Researcher: The target is BssR, a biofilm formation regulator from Enterobacteriaceae.

Target sequence: MHELRDEALLLQRLGEMHRTLFSTLQICRACGQLSMAESERLRDALFALSAQFRLPGEGVPEQEIVLCQNAAQALSHAALCLMSGPHDCPQWCSVDARKLAACVDELGNVHNALEQASTVTPLD

Starting minibinder: MERMSREEIAEALRAALRRLGLPPEVRGAIVDAIPDENLRAYVSMVERGDPDNVRESLRELLRYARR

Structure prediction before any mutation:
């Protein structure tokens, strides 16, 4: 038995993650930092979802395979924006809001593309 | 380990938003727009952040939620 992705669930989780990252971006824009615990939790969640998008999908069209790879990459890029640096204190992780905003945009674009590719249009 | 319920955190956020001068309907919309995992972070943001930056961030959050 091969481990296969649940495409609808992954699309739902990607949308939820995009919303969470957008919400997190607003914190970073206002304050420039996240608690270390929140940054670590979100970073781990982003990498975990990225790994799920790299799992094989049975019968998935080539276009959607590329979009899933792009989603995995976008998720990893966002996780990297949340990595602590050498100048962070133990309680707070500094976050570059401009870099994170670019990651949120990238993730939104790939989510929209996957959503459109997976939508069944009854008349077209 | 001590954990607040979602509703307790949401009430703390509403109180912080009230101190920022936001009306009840706007406070409710903000709380509804925030993923549960971000609620604690938003309480901290509203309490620690520069009021003008916080207001701009909340405006962007609500704009996103309406689409």
């Amino acid at each position: 038995m091969h481990e296969l992705r649940d495409e609808a669930l992954l699309l739902q989780r990607l949308g939820e993650m995009h919303r969470t990252l957008f919400s997190t971006l607003q914190i970073c824009r206002a304050c420039g930092q996240l608690s270390m615990a929140e940054s670590e939790r979100l970073r781990d969640a982003l990498f975990a979802l990225s790994a799920q998008f790299r799992l094989p999908g049975e019968g998935v069209p080539e276009q959607e395979i590329v979009l899933c790879q792009n989603a995995a990459q976008a998720l990893s890029h966002a996780a990297l924006c949340l990595m602590s640096g050498p100048h962070d204190c133990p309680q707070w992780c500094s976050v570059d809001a401009r870099k994170l905003a670019a990651c949120v945009d990238e993730l939104g674009n790939v989510h929209n593309a996957l959503e459109q590719a997976s939508t069944v249009t009854p008349l077209d | 380990m001590e954990r607040m319920s979602r509703e307790e955190i949401a009430e703390a956020l509403r109180a912080a938003l009230r101190r920022l001068g936001l009306p009840p309907e706007v406070r409710g919309a903000i709380v509804d727009a925030i993923p549960d995992e971000n609620l604690r972070a938003y309480v901290s943001m509203v309490e620690r952040g520069d009021p003008d930056n916080v207001r701009e961030s909340l405006r962007e959050l609500l704009r996103y939620a309406r689409r």

Modeller: All structures and outcomes here are computed, with each change judged by how a predicted interface scores rather than by measurement.

Researcher: The first step is E25D with S57A. Binder E25, in helix 2, has no lasting contact. S57, in helix 4, lies against target Q26 and hydrogen bonds to its backbone. What happens?

Modeller: The pair is predicted to be harmless but no help, so the starting design remains the parent sequence. D25 makes no steady contact either. A57 still rests on Q26 without the hydrogen bond, which suggests that the hydroxyl is dispensable.

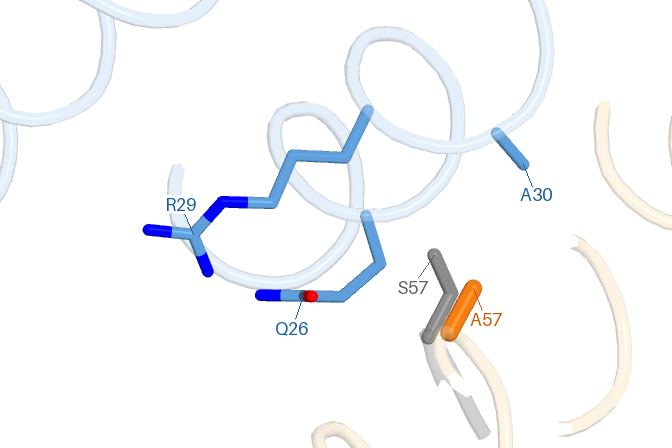
Binder S57A near target Q26, R29 and A30, with the old side chain gray, the new one orange and target residues blue. The close-ups each come from a single predicted structure, whose polar contacts are dashed; the text follows the consensus of the predictions, so the two can differ.

Researcher: Next, S57A returns with A33G, Y42F and L61I. Binder A33, in helix 2, has no regular partner. Y42, in helix 3, hydrogen bonds to target S23 and packs against S23 and I27. L61, in helix 4, also meets S23.

Modeller: The modelled interface improves, and all four substitutions enter the parent sequence. F42 keeps the packing without the hydrogen bonds, G33 makes a backbone hydrogen bond to target R19, A57 stays on Q26, and I61 reaches both S23 and Q26. Binder E60 gains target F22 and Q26, while binder R48 leaves target W92. Closer packing along the target helix may explain the gain, but no single substitution can take the credit.

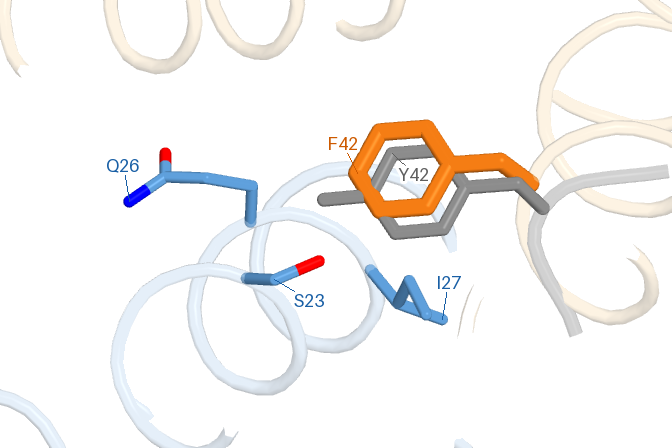
Binder Y42F beside target S23, Q26 and I27.

Researcher: What about E37Q and N53K? Binder E37, in helix 3, packs and hydrogen bonds with target T20, and N53, in helix 4, touches target A30.

Modeller: This variant is superior by the score, and both are carried forward. Q37 and K53 keep the same contacts, so those don't explain it. The binder becomes more positive, which might matter, though that is a guess.

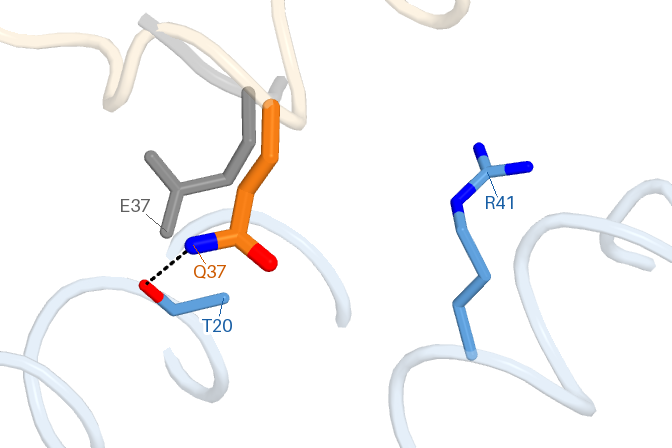
Binder E37Q with target T20 and R41.

Researcher: Now A41L, F42R, A57R and E60Y. In the binder, A41 touches target I27, F42 covers S23 and I27, A57 meets Q26, and E60 lies on F22 and Q26.

Modeller: Together they are predicted to be very harmful, and the parent sequence stays. The binder has no reliable placement, so there are no new contacts to read. Three side chains grow and a charge replaces the ring on I27, so crowding and lost nonpolar packing are both plausible.

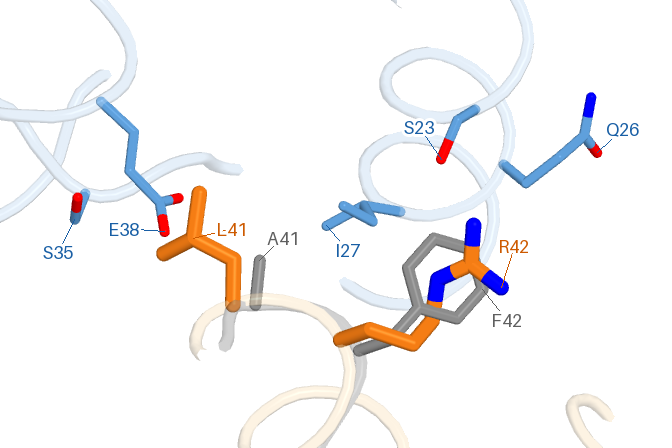
Binder F42R and A41L, overlaid on the parent's pose, near target S23, Q26, I27, S35 and E38.

Researcher: And F42M, R63F and R67E? Binder F42 sits on target S23 and I27, R63 in helix 4 has no steady contact, and the terminal R67 grazes target H18.

Modeller: The modelled interface deteriorates sharply, leaving no trustworthy pose, and none is kept. Flexible methionine may be a poor replacement for a flat ring, but the loss of two positive charges could also contribute.

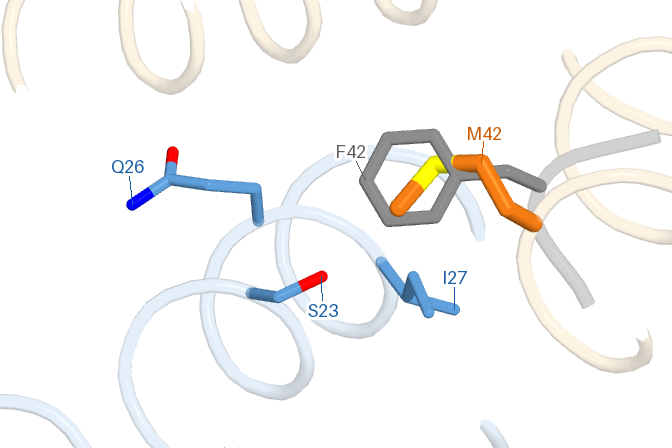
Binder F42M beside target S23, Q26 and I27.

Researcher: The next step combines G33A, Q37Y and N38T. Binder G33 only brushes target R19 in the current model, and Q37 hydrogen bonds to T20. N38, in helix 3, packs on target S23 and hydrogen bonds to S23 and T24.

Modeller: It is inferior by the score, so the parent sequence stands. A33 makes a backbone hydrogen bond to R19. Y37 packs against target T20, R41 and L42 and hydrogen bonds to the latter two, but loses the bond to T20. T38 holds S23 and lets go of T24. The added contacts apparently don't make up for what is disturbed, perhaps because branched threonine fits this helix poorly.

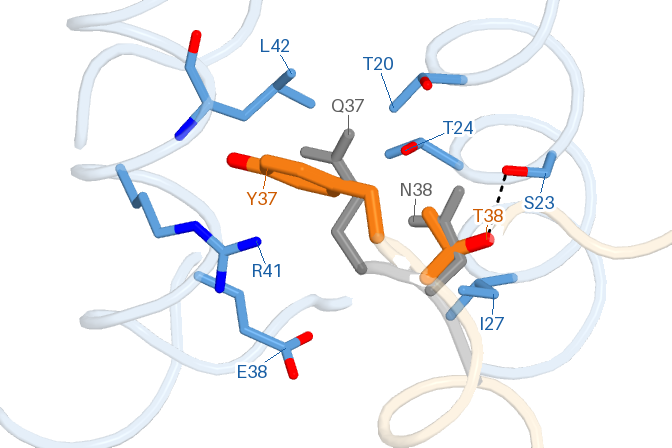
Binder N38T and Q37Y among target T20, S23, T24, R41 and L42.

Researcher: What do K53E and I61Y do? Binder K53 touches target A30, and I61 packs against S23 and Q26.

Modeller: They are predicted to be strongly harmful and are dropped, with no dependable pose remaining. Tyrosine may be too large where the helices meet. The charge reversal at binder position 53 is another suspect.

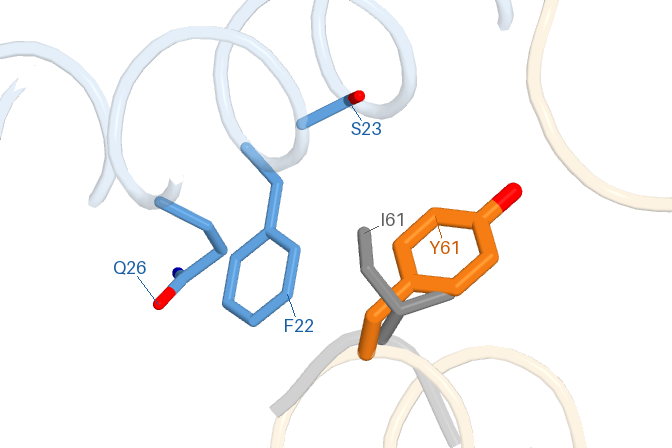
Binder I61Y next to target F22, S23 and Q26.

Researcher: Then N38S and F42V. Binder N38 hydrogen bonds to target S23 and T24, and F42 covers S23 and I27.

Modeller: By the score this is far inferior, and the parent sequence is unchanged. The prediction cannot settle on a placement. Shrinking two side chains on neighbouring helical turns probably leaves the surface around S23 poorly filled.

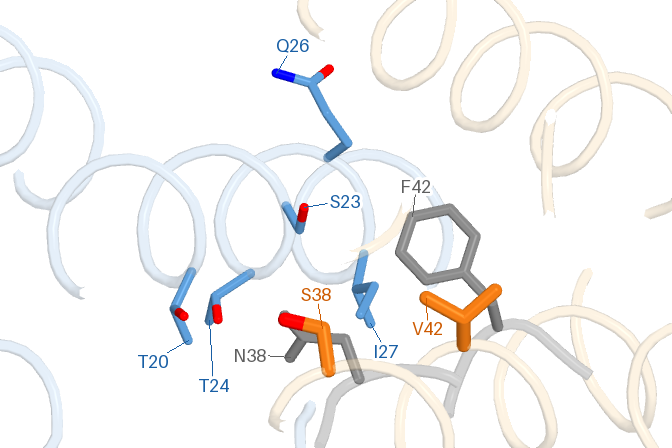
Binder N38S and F42V facing target T20, S23, T24, Q26 and I27.

Researcher: How about Q37L, A41L and E60Q? Binder Q37 packs and hydrogen bonds with target T20, A41 touches I27, and E60 rests on F22 and Q26.

Modeller: The modelled interface deteriorates badly, and all three are discarded. L37 keeps only the packing on T20, and Q60 loses F22. L41 reaches beyond I27 to target L34 and E38. Binder R40 forms a salt bridge with target E38 but comes close to the like-charged target R41. Meanwhile, binder N38 loses S23 and binder D32 loses its backbone bond to target R19. The larger leucine at 41 may push the binder off its central contacts, though it isn't tested alone.

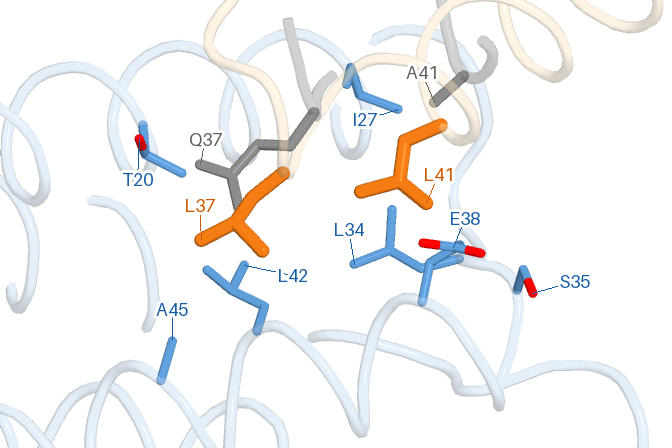
Binder A41L and Q37L near target T20, I27, L34 and E38.

Researcher: Next come P35K and Y64F. Binder P35, in the loop before helix 3, nestles against target R19, T20 and S23. Y64, in helix 4, packs on H18, R19 and F22 and hydrogen bonds to H18.

Modeller: The pair is predicted to do great harm and is not kept. No credible pose emerges. Lysine lacks proline's compact, rigid ring and would bring positive charge near target R19, while phenylalanine cannot make the hydrogen bond to H18. Either could be responsible.

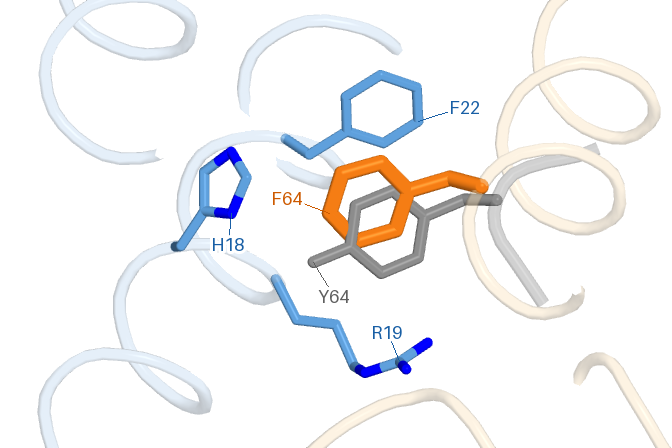
Binder Y64F beside target H18, R19 and F22.

Researcher: What about Q37D, F42Y, E60A and R63T? Binder Q37 contacts target T20, F42 contacts S23 and I27, E60 contacts F22 and Q26, and R63 has no stable partner.

Modeller: The result is inferior by the score, so the parent sequence holds. Y42 restores the hydrogen bonds to S23, A60 keeps both packing partners, and T63 has none. The short, acidic D37 loses T20. That loss may contribute, and the recovered hydrogen bonds evidently don't rescue the combination.

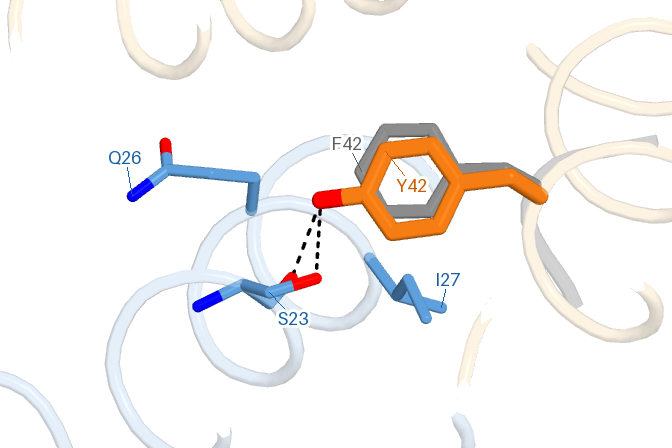
Binder F42Y with target S23, Q26 and I27.

Researcher: Now N38L alone. The binder's asparagine packs on target S23 and hydrogen bonds to S23 and T24.

Modeller: It is predicted to be helpful and joins the parent sequence. L38 gives up the hydrogen bonds and packs against T20 and S23, while binder Q37 stops packing on T20. Here the credit belongs to one substitution. Leucine is close to asparagine in size, favors a helix and costs less to remove from water, so this polar-looking patch seems to reward a good nonpolar fit.

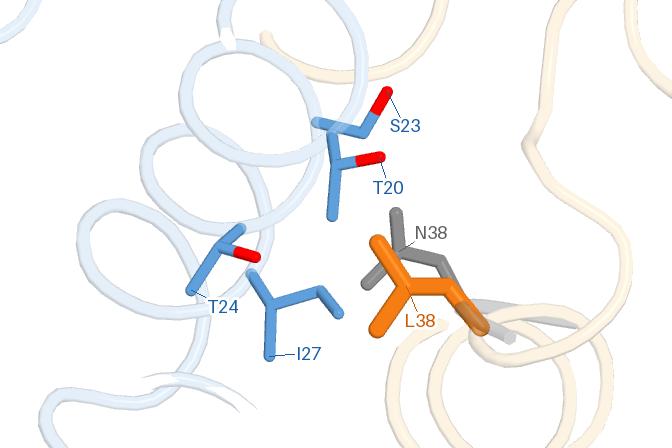
Binder N38L among target T20, S23, T24 and I27.

Researcher: And I61Y with Y64H? Binder I61 now touches target F22, S23 and Q26. Y64 packs on H18, R19 and F22, with hydrogen bonds to H18 and the R19 backbone.

Modeller: The modelled interface deteriorates severely, with no convincing placement, and neither is kept. Both variants carrying Y61 fare this way, which fits a shortage of room, but each has a second substitution. Here the shorter histidine may also fail to span tyrosine's contacts.

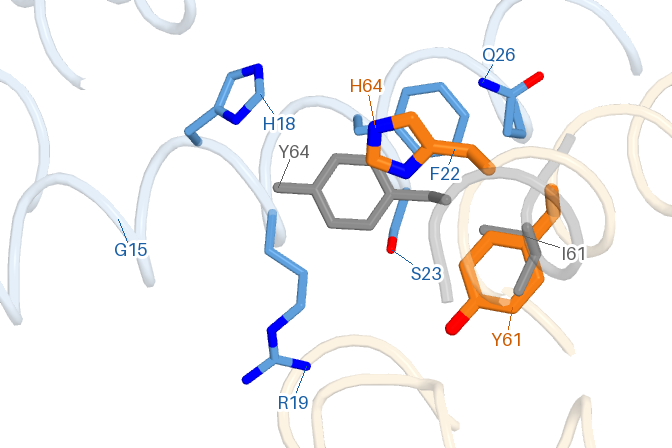
Binder Y64H and I61Y near target H18, R19, F22, S23 and Q26.

Researcher: What does V31L do? Binder V31, in helix 2, makes no sustained target contact.

Modeller: It is predicted to be neutral, and the parent sequence keeps valine. L31 is also clear of the target, so a conservative swap here probably has little to alter.

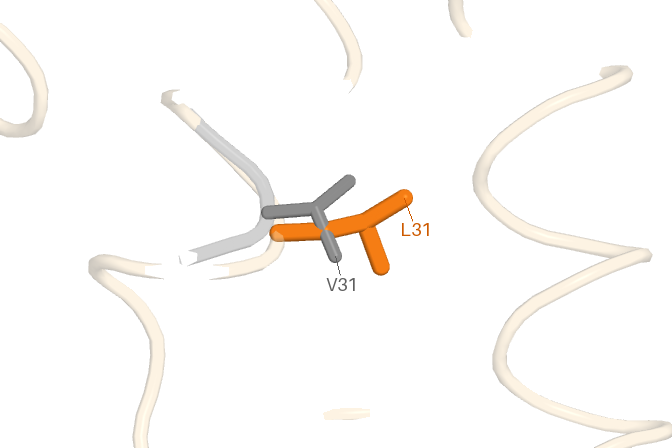
Binder V31L, with no target residue near enough to be drawn.

Researcher: Next are L22F, G49A and R67Q, all outside the binder's helices. L22 has no steady contact, G49 just grazes target A30 and C31, and R67 brushes H18.

Modeller: The modelled interface improves, and all three are carried forward. A49 packs against A30, while binder F22 and Q67 make no lasting contact. Binder R48 gains a hydrogen bond to target Q33, and binder P35 packs on S23. Alanine's methyl group may fill a small gap and steady the loop, though its effect isn't isolated.

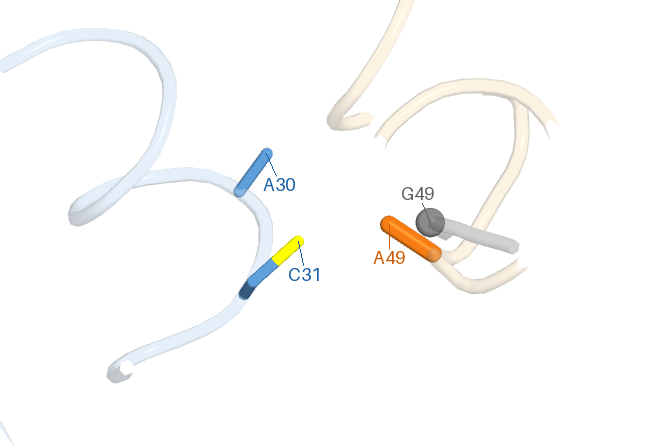
Binder G49A beside target A30 and C31.

Researcher: What about L38F, M45L, A49I and Y64K? Binder L38 meets target T20 and S23, and M45, in helix 3, spans I27, A30 and C31. A49 touches A30, and Y64 packs on H18, R19 and F22 with a hydrogen bond to H18.

Modeller: This variant is far inferior by the score, has no reliable pose and is dropped. F38 and I49 may overfill their sites, L45 may lack methionine's reach, and K64 replaces a ring with a positive charge beside target R19. Their shares can't be separated.

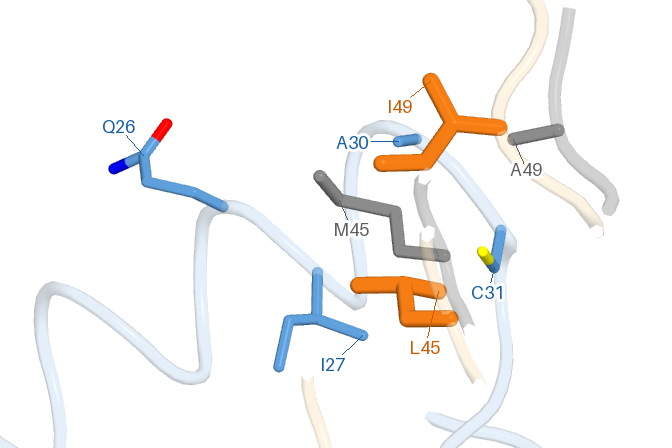
Binder M45L and A49I, overlaid on the parent's pose, near target Q26, I27, A30 and C31.

Researcher: Which design is best overall?

Modeller: The current parent sequence, which carries L22F, A33G, E37Q, N38L, Y42F, G49A, N53K, S57A, L61I and R67Q. It is far superior to the start by the score, and its interface is predicted with confidence.

Final sequence: MERMSREEIAEALRAALRRLGFPPEVRGAIVDGIPDQLLRAFVSMVERADPDKVREALREILRYARQ

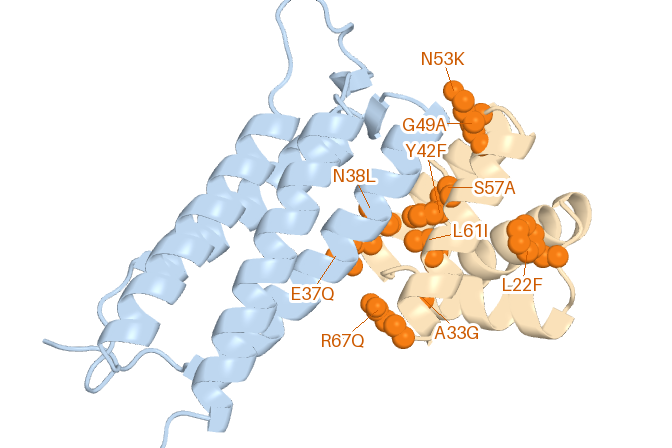
The whole final complex, with the target pale blue, the binder pale orange and side chains that differ from the start as orange spheres.

Researcher: So what does this target want from a binder?

Modeller: The predictions favor close, largely nonpolar packing along the target helix from H18 to C31. At its centre, they favor binder proline at 35, leucine at 38, phenylalanine at 42 and isoleucine at 61, all around target S23. Binder M45 covers I27, A30 and C31, and small alanines suit 41, 49 and 57. The binder's K53 adds packing on A30, and its E60 on F22 and Q26.

Hydrogen bonds remain at the edges: binder Y64 to target H18, with its ring on R19 and F22; the backbone at binder 32 and 33 to R19; and binder R48 to Q33, alongside packing on W92.

The predictions disfavor bulky residues at 41, 49, 57 and 61, loss of the ring at 42, and replacement of P35 or Y64, although these warnings all come from combined substitutions. The clearest single lesson is N38L, where well-fitted packing is predicted to serve better than hydrogen bonds to the target's serine and threonine.